Edits to a helical minibinder against an MmcQ/YjbR family protein

The target is a DNA-binding protein of the MmcQ/YjbR family from the Terrabacteria group, and the sequence shown may be one domain of it. Its site consists mainly of loops and strands, where aromatic and aliphatic side chains lie among several lysines.

Target sequence: MHIAVLTALKEYCLAKKGARPDHPFGPQPLVIKVGSKMFALLGISNGVAFISLKCDPFLAESLRQQYPAVKPGYYLNKTHWNTIHIDGTISEEELKSMIDHSYELVYKKLTRAEKEALDAADAVPADEPTHGSADHE

Starting binder, 67 residues: FLEVFIESLKALLAFFAEQMRRVGNDPEKRRRVWKMFKEMVADQLEDFEDDLAAAAAAEEEEEEEEQ

A model of the two together, with the target as the first chain:
């Protein structure tokens, strides 16, 4: 079980602009949202750590063919979501790239009001972190 | 993609039923599970609507090319 990787992915998700955690089902899965929408679910299933992410349907199918650890989403639309087992076969760097993709797809679907609210919250200087919040990529 | 959508909803319903059983009779926990279930259903509906719109757009492009 790759708990350290799962923790790193959780932190990476939460560093995204406007990301917030929610525990609607108790300790797991952890749901991570931006605005009113989910972009990541993290948990453990049958002793295996996993992360579920939204993905372009064509890319999602391609990833499933390329990586045995990538499965159709467990609890979400199986055309648009993948569940990725954290079993050591996919690098942390690649997992973070998949997180970026999911966040971007979901962010694009936010209403204008939601995006404006996120921009206003991000502009608060008193809690400005200097790590992992750069506007690159 | 209708069959995949139905399969996705079936999996969500089974998950919801299990989560409601796990939280028992705690009204606050039941309310939170219900709220999240509604959000997950809305997400699946939005995704299916995107699939329907994509299929319709592709069909319109074929008709224009034939004229």
């Amino acid at each position: 079980m790759h708990i350290a990787v799962l923790t790193a992915l959780k932190e990476y998700c939460l560093a995204k602009k406007g990301a917030r955690p929610d525990h609607p089902f108790g300790p797991q899965p952890l749901v991570i949202k931006v605005g009113s929408k989910m972009f990541a679910l993290l948990g453990i299933s049958n002793g295996v750590a996993f992360i579920s992410l939204k993905c372009d349907p064509f890319l999602a199918e391609s990833l499933r063919q390329q990586y045995p650890a990538v499965k159709p989403g467990y609890y979400l639309n199986k055309t648009h979501w993948n569940t990725i087992h954290i079993d050591g076969t996919i690098s942390e760097e690649e997992l973070k790239s998949m997180i970026d993709h999911s966040y971007e797809l979901v962010y694009k679907k936010l209403t204008r009001a939601e995006k404006e609210a996120l921009d206003a919250a991000d502009a608060v200087p008193a809690d400005e972190p200097t790590h992992g919040s750069a506007d690159h990529e | 993609f209708l069959e995949v959508f139905i399969e996705s909803l079936k999996a969500l319903l089974a998950f919801f039923a299990e989560q409601m059983r796990r939280v028992g009779n705690d009204p606050e926990k039941r309310r939170r599970v219900w709220k999240m279930f509604k959000e997950m259903v809305a997400d699946q509906l939005e995704d299916f609507e995107d699939d329907l719109a994509a299929a319709a757009a592709a069909e319109e492009e074929e008709e224009e090319e034939e004229q």

The binder meets the site with two helices. Its Phe15, on helix 1, and Met40, on helix 2, rest against target Phe25 and Tyr75, while acidic residues along helix 2 pair with target lysines. All structures and outcomes described here are computational predictions for the binding interface, not measurements. Each round edits the best design so far, called the incumbent.

Round 1. With Ala11→Asp, the predicted association of the binder with the target seems to improve. Ala11, on helix 1, only grazes target Tyr74 and Lys78. Aspartate forms a salt bridge with target Lys78, hydrogen-bonds to the Tyr75 backbone and packs against both residues. Nearby, binder Ser8 gains a hydrogen bond to the target Leu76 backbone and binder Leu12 settles against target Tyr75, although binder Met40 leaves Leu76. The short acid plausibly fastens helix 1 to this loop. The edit is carried forward.

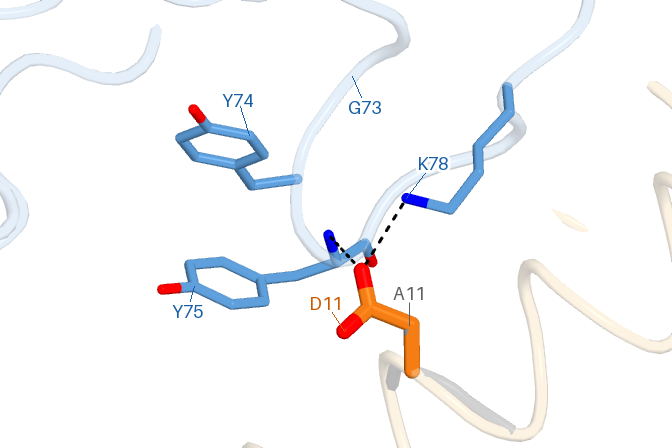
Ala11→Asp, with the old side chain in gray, the new one in orange and target Gly73, Tyr74, Tyr75 and Lys78 in blue. Each close-up shows one of several predicted models, with close polar atoms joined by dashes; the text counts only contacts that most of the models share.

Round 2. The Asp47→Lys variant is set against the incumbent, and its computed binding is found to be inferior. Asp47, on helix 2, forms a salt bridge with target Lys54. Lysine still lies against target Asn77 and His80 but brings positive charge close to Lys54 and Lys109, so attraction presumably becomes repulsion. The binder's new Ser8 and Leu12 contacts also disappear. Asp47 stays.

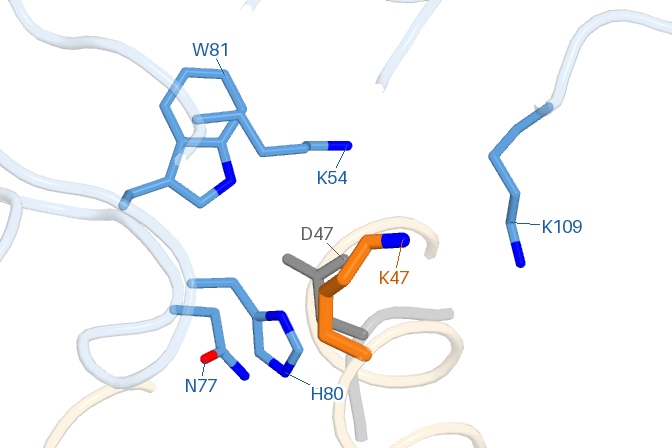
Asp47→Lys, with target Lys54, Asn77, His80, Trp81 and Lys109.

Round 3. Per the model, Asp11→Glu with Asp51→Ser probably impairs recognition of the target. Glu11 retains the salt bridge to target Lys78 and the bond to the Tyr75 backbone, but no longer packs against the lysine, and binder Leu12 leaves Tyr75. On helix 2, Ser51 keeps the hydrogen bond to target His80 without the packing that aspartate supplies. A looser fit at either position could be responsible. Neither edit is kept.

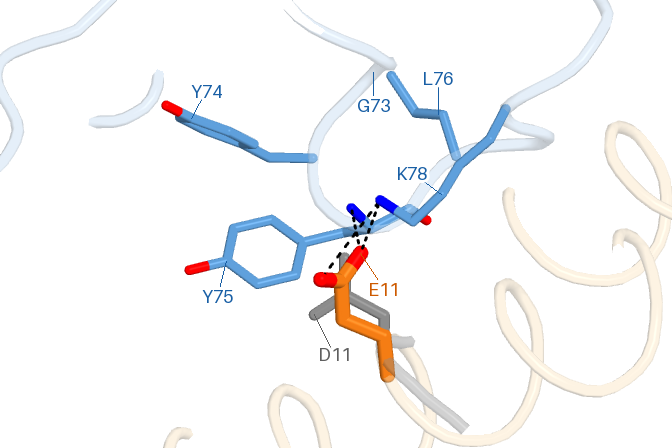
Asp11→Glu, with target Tyr74, Tyr75, Leu76 and Lys78.

Round 4. With Met40→Phe and Gln44→Trp, the binder is expected to bind less tightly. In the middle of helix 2, Phe40 reaches target Leu41 and Leu76 but gives up Phe25. Trp44 contacts only target Asn77, losing the glutamine's hydrogen bond to the Tyr75 backbone and its packing against Leu76. The rigid rings may fit less well than the flexible originals, though their effects cannot be separated. The incumbent stands.

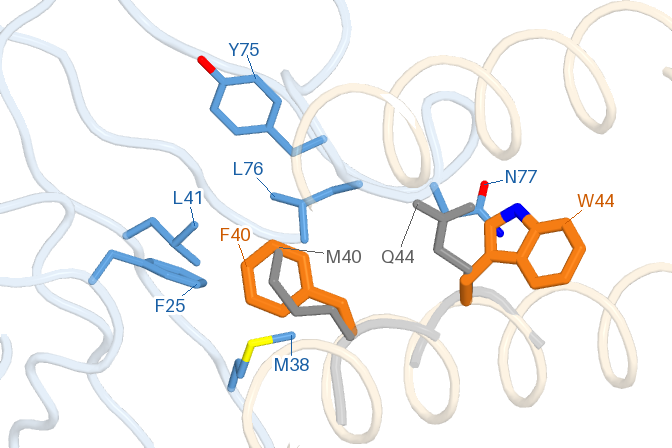
Met40→Phe and Gln44→Trp, with target Phe25, Met38, Leu41, Tyr75, Leu76 and Asn77.

Round 5. With Asp51→Gln, the modelled association seems to deteriorate. Glutamine still touches target His80, but its hydrogen bond moves to Thr79. The contacts of binder Ser8 with target Leu76 and of binder Leu12 with target Tyr75 are lost, suggesting that the shorter, acidic side chain better supports the fit along this loop. Asp51 is retained.

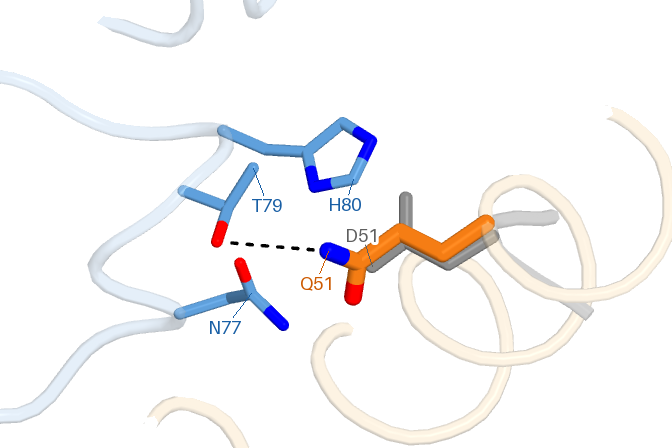
Asp51→Gln, with target Asn77, Thr79 and His80.

Round 6. The Gln44→Tyr variant is compared with the incumbent, and its predicted binding is inferior. Tyrosine preserves the glutamine's contacts and adds a hydrogen bond to the target Leu76 backbone. However, binder Ser8, Leu12 and Asp47 lose contacts with target Leu76, Tyr75 and Asn77, respectively. The larger ring seems to gain its bond at the expense of the surrounding interface, and Gln44 stays.

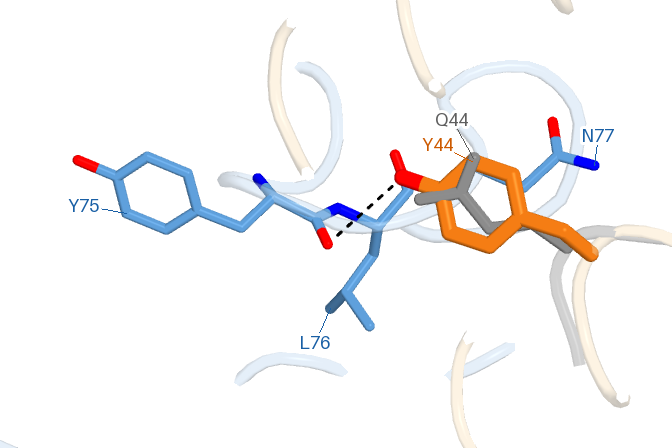
Gln44→Tyr, with target Tyr75, Leu76 and Asn77.

Round 7. Per the model, Lys35→Arg with Met36→Ala probably enhances recognition of the target. Both lie on helix 2. Arg35 remains near the like charge of target Lys33 but adds a salt bridge to target Asp22, which binder Glu39 now also approaches. Ala36 keeps the contacts with target Pro24 and Phe25 while shedding those with Val31, Lys33 and Met38. The gain may reflect the new ion pair, relief of crowding, or both. Both edits enter the incumbent.

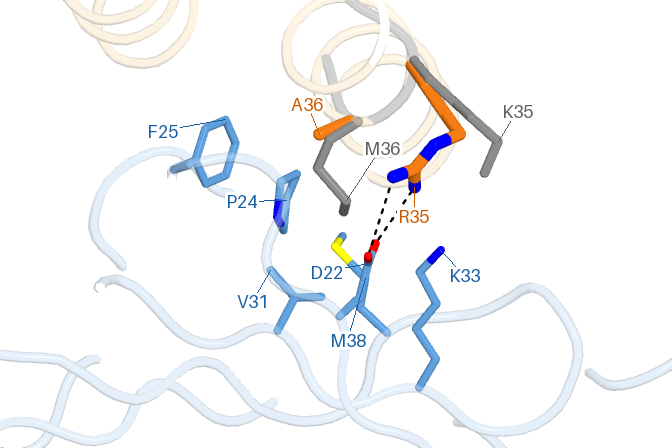
Lys35→Arg and Met36→Ala, with target Asp22, Pro24, Phe25, Val31, Lys33 and Met38.

Round 8. With Ala17→Arg and Glu28→Arg, the binder is expected to bind more tightly. Neither position, on helix 1 and helix 2 respectively, makes a persistent contact with the target before or after. The pair makes the acidic binder less negative, but the contacts do not explain the gain. Both edits are carried forward.

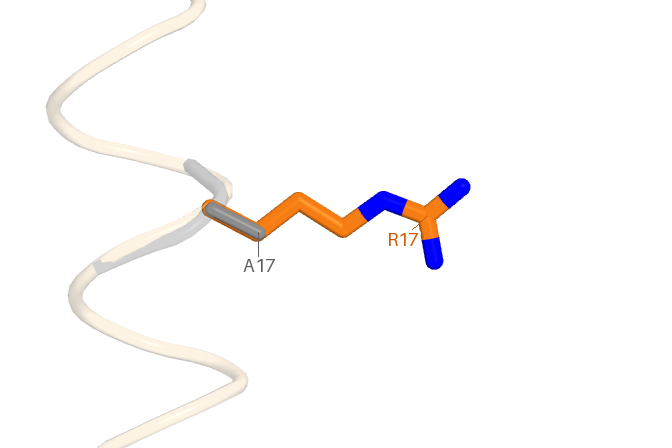
Ala17→Arg, with no target residue close enough to be drawn.

Round 9. With Ala55→Glu, the predicted association seems to hold. This helix 2 position does not engage the target with either side chain, which may explain its tolerance of a new charge. Binder Phe1 comes to rest on target Thr79 without evident benefit. The incumbent keeps Ala55.

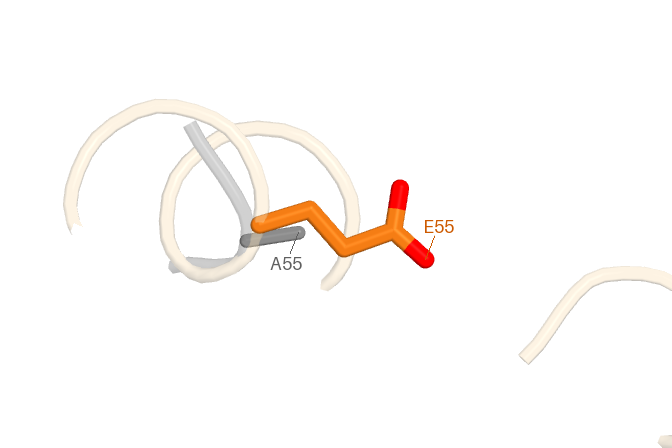
Ala55→Glu, with no target residue near enough to show.

Round 10. The variant carrying Glu49→Arg and Ala57→Ile is set against the incumbent, and its computed binding is found to be inferior. Neither helix 2 position has a lasting target contact in either design. Binder Asp47 loses a hydrogen bond to target Trp81, while the backbone of binder Gln44 gains one to target Asn77. These indirect shifts offer no clear explanation. Both edits are dropped.

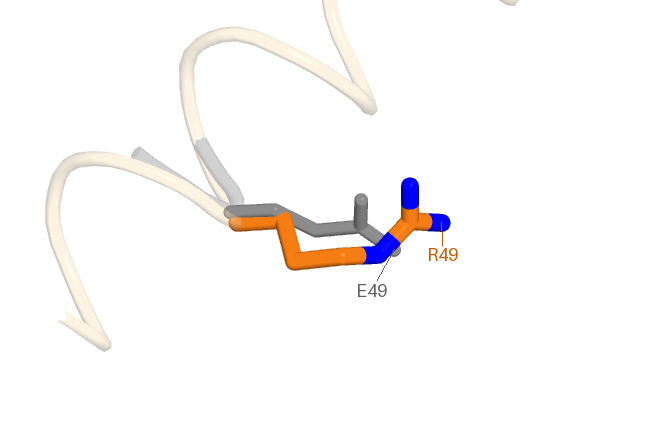
Glu49→Arg, with no target residue within drawing distance.

Round 11. Per the model, Glu39→Gln with Asp47→Tyr probably impairs recognition severely. Both edits remove acids from helix 2: Gln39 loses the salt bridge to target Lys33, and Tyr47 loses that to target Lys54. The tyrosine packs against target Lys54, Asn77, His80 and Trp81, and binder Asp43 gains a bridge to target Lys37, but these apparently do not compensate. Together with round 2, this suggests a preference for negative charge at position 47, though the share due to position 39 is unknown. Neither edit is kept.

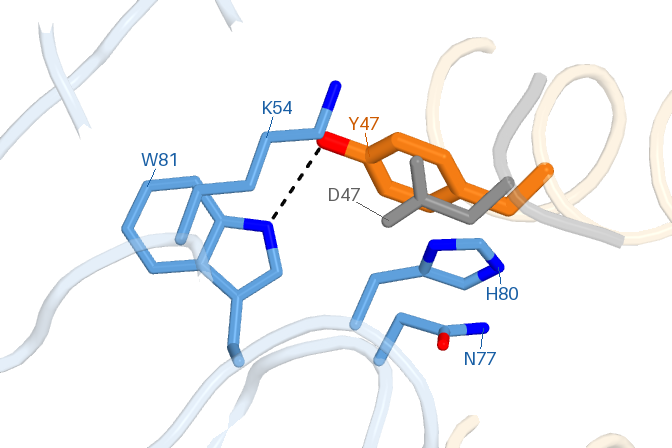
Asp47→Tyr, with target Lys54, Asn77, His80 and Trp81.

Round 12. With Glu7→Trp and Asp51→Gln, the binder is expected to bind less tightly. On helix 1, Trp7 stays against target Lys78 and also reaches Pro72. Gln51 loses the hydrogen bond to target His80 and merely brushes that residue and Thr79. Since Asp51→Gln is unfavorable alone in round 5, it may account for the decline, leaving the effect of tryptophan uncertain. The incumbent is unchanged.

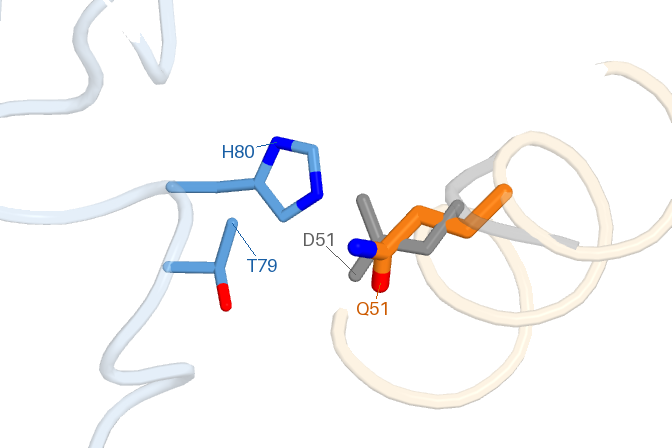
Asp51→Gln, with target Thr79 and His80.

Round 13. With Arg35→Lys and Gln44→Met, the modelled association seems to deteriorate. The return to lysine removes the salt bridge to target Asp22. Methionine lies against target Leu76 and Asn77 as glutamine does, but lacks the amide that bonds to the Tyr75 backbone. Each edit thus removes a polar interaction, and either loss could matter. Arg35 and Gln44 remain.

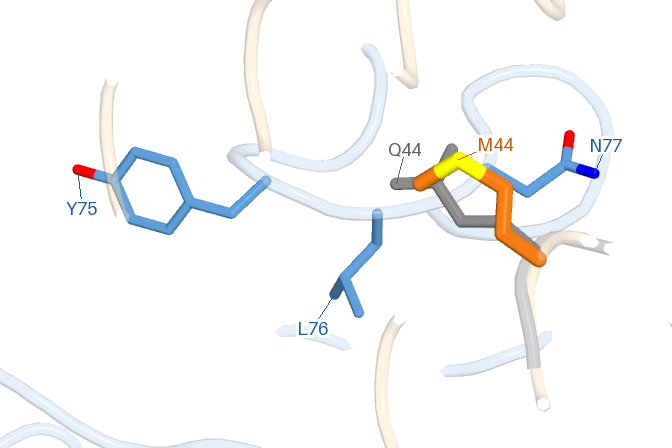
Gln44→Met, with target Tyr75, Leu76 and Asn77.

Round 14. The variant carrying Asp11→Thr and Ala36→Val is compared with the incumbent, and its predicted binding is far inferior. Thr11 bonds to the backbone of target Tyr74 instead of Tyr75 and cannot form the salt bridge with Lys78. The binder's Ser8 and Leu12 contacts gained in round 1 vanish. Val36 touches the same residues as alanine, although nearby binder Met40 shifts from target Phe25 to Leu76. The lost charge is a likely contributor, but valine may share responsibility. Both edits are discarded.

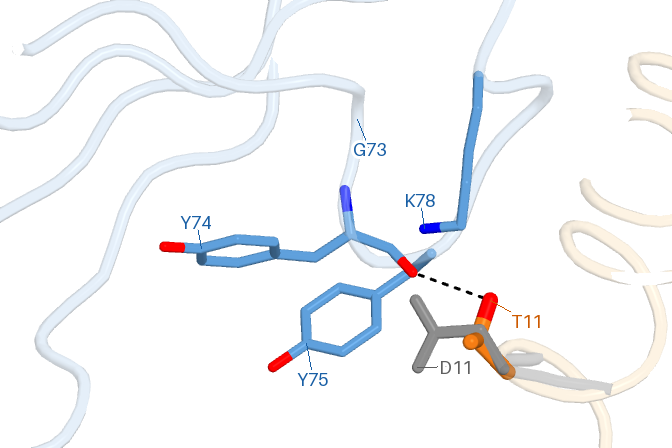
Asp11→Thr, with target Gly73, Tyr74, Tyr75 and Lys78.

Round 15. Per the model, Asp11→Ala with Phe15→Ser probably impairs recognition to a large degree. The variant cannot be placed reliably on the target, so its contacts are unknown. It lacks both the acid that pairs with target Lys78 and the ring that lies against target Phe25, Pro29 and Tyr75. The starting binder has a defined interface with Ala11, which hints that Phe15 is an important hydrophobic anchor, although that edit is not tested alone. The incumbent stands.

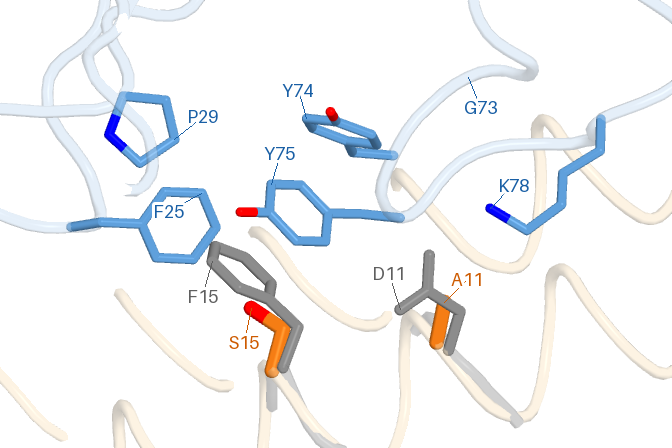
Phe15→Ser and Asp11→Ala, laid onto the incumbent's pose, with target Phe25, Pro29, Tyr74, Tyr75 and Lys78.

Round 16. With Phe1→Pro and Phe48→Leu, the binder is expected to bind more tightly. Position 1, at the amino terminus, has no stable target contact in either form, and position 48, on helix 2, only skims target Asn77. Binder Asp47 loses hydrogen bonds to target His80 and Trp81 but keeps its salt bridge to Lys54. The contacts do not account for the improvement. Both edits are carried forward.

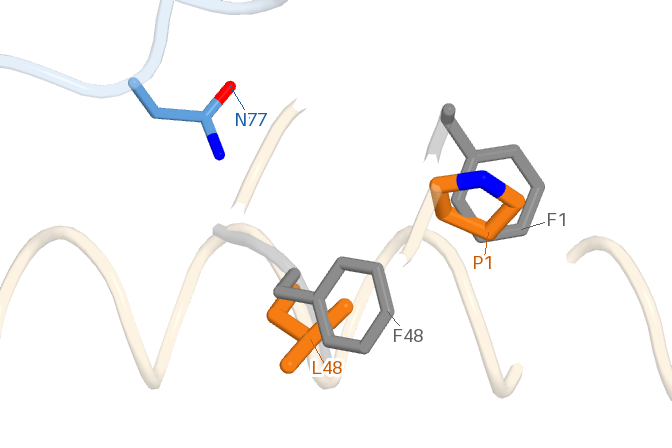
Phe48→Leu and Phe1→Pro, with target Asn77.

Round 17. With Pro1→Phe and Gln44→Arg, the predicted association seems to deteriorate sharply. The restored Phe1 makes no lasting contact. Arg44 keeps the bond to the target Tyr75 backbone but stops packing against Asn77, and binder Val4, Glu7 and Ser8 all lose their contacts with target Lys78. A long, positive side chain may disturb how this loop meets helix 1, though an effect of the reversion cannot be excluded. Neither edit is kept.

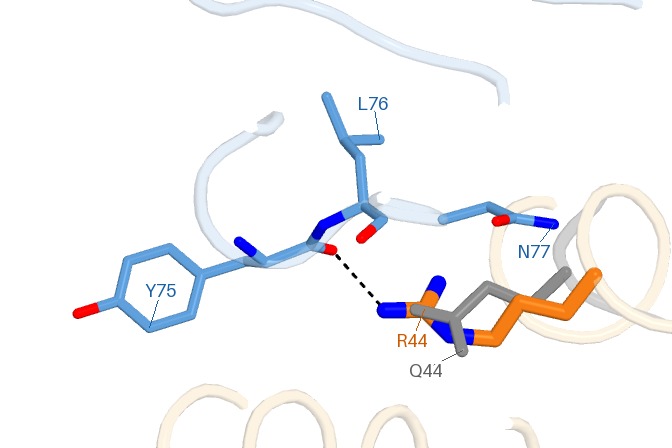
Gln44→Arg, with target Tyr75, Leu76 and Asn77.

Round 18. The variant carrying Asp11→Trp and Arg35→Glu is set against the incumbent, and its computed binding is found to be inferior. Trp11 leans on target Tyr74 and Lys78 without the aspartate's salt bridge or backbone hydrogen bond. Glu35 no longer pairs with target Asp22, and binder Asp43 loses its bridge to target Lys54. Added bulk seems a poor substitute for these ion pairs. The incumbent is retained.

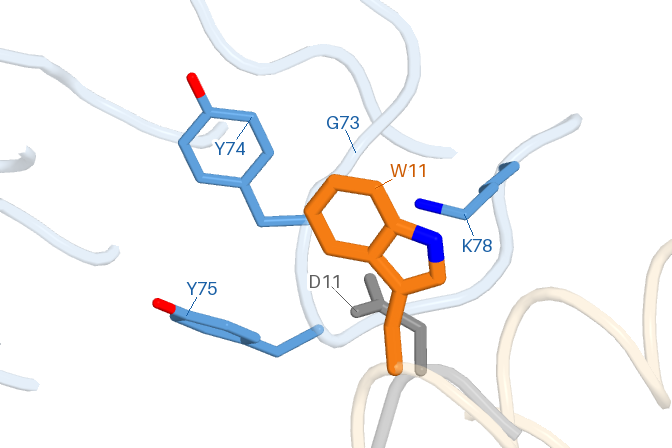
Asp11→Trp, with target Gly73, Tyr74, Tyr75 and Lys78.

The best design is the incumbent from round 16, carrying Phe1→Pro, Ala11→Asp, Ala17→Arg, Glu28→Arg, Lys35→Arg, Met36→Ala and Phe48→Leu. It is predicted to bind far better than the starting binder, and its interface is modelled with confidence.

Final binder: PLEVFIESLKDLLAFFREQMRRVGNDPRKRRRVWRAFKEMVADQLEDLEDDLAAAAAAEEEEEEEEQ

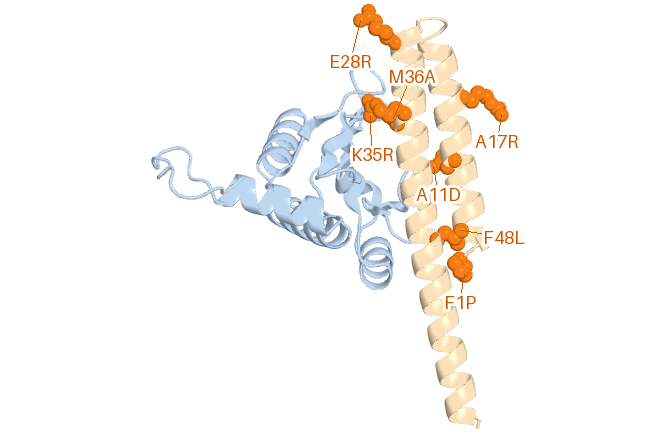
The final complex, with the target in pale blue, the binder in pale orange and side chains that differ from the start as orange spheres.

The predictions favor a binder with a hydrophobic center and well-placed acids around it. At the center, binder Phe15 and Met40 cover target Phe25 and Tyr75, supported by binder Leu12 and a small Ala36. Around them, binder Asp11 pairs with target Lys78 and binder Asp47 with target Lys54, and both choices are supported by single edits. Binder Glu39, Asp43, Glu46 and Asp50 also meet target lysines, although their individual contributions are untested. Binder Arg35, favored together with Ala36, supplies a positive partner for target Asp22.

Along the target loop from Tyr75 to His80, the predictions favor polar side chains of modest size: aspartate at binder positions 11 and 51, and glutamine at 44. They disfavor designs that neutralize or reverse the charge at 47, replace Asp11, remove the ring at 15 along with that acid, or put aromatic, nonpolar or positive side chains at 44, with the caution that much of this evidence comes from paired edits. An extra local contact is no assurance of better predicted binding, particularly when binder Ser8 and Leu12 lose their hold on the loop. Positions with little or no target contact can also shift the prediction in either direction, for reasons the contacts do not reveal.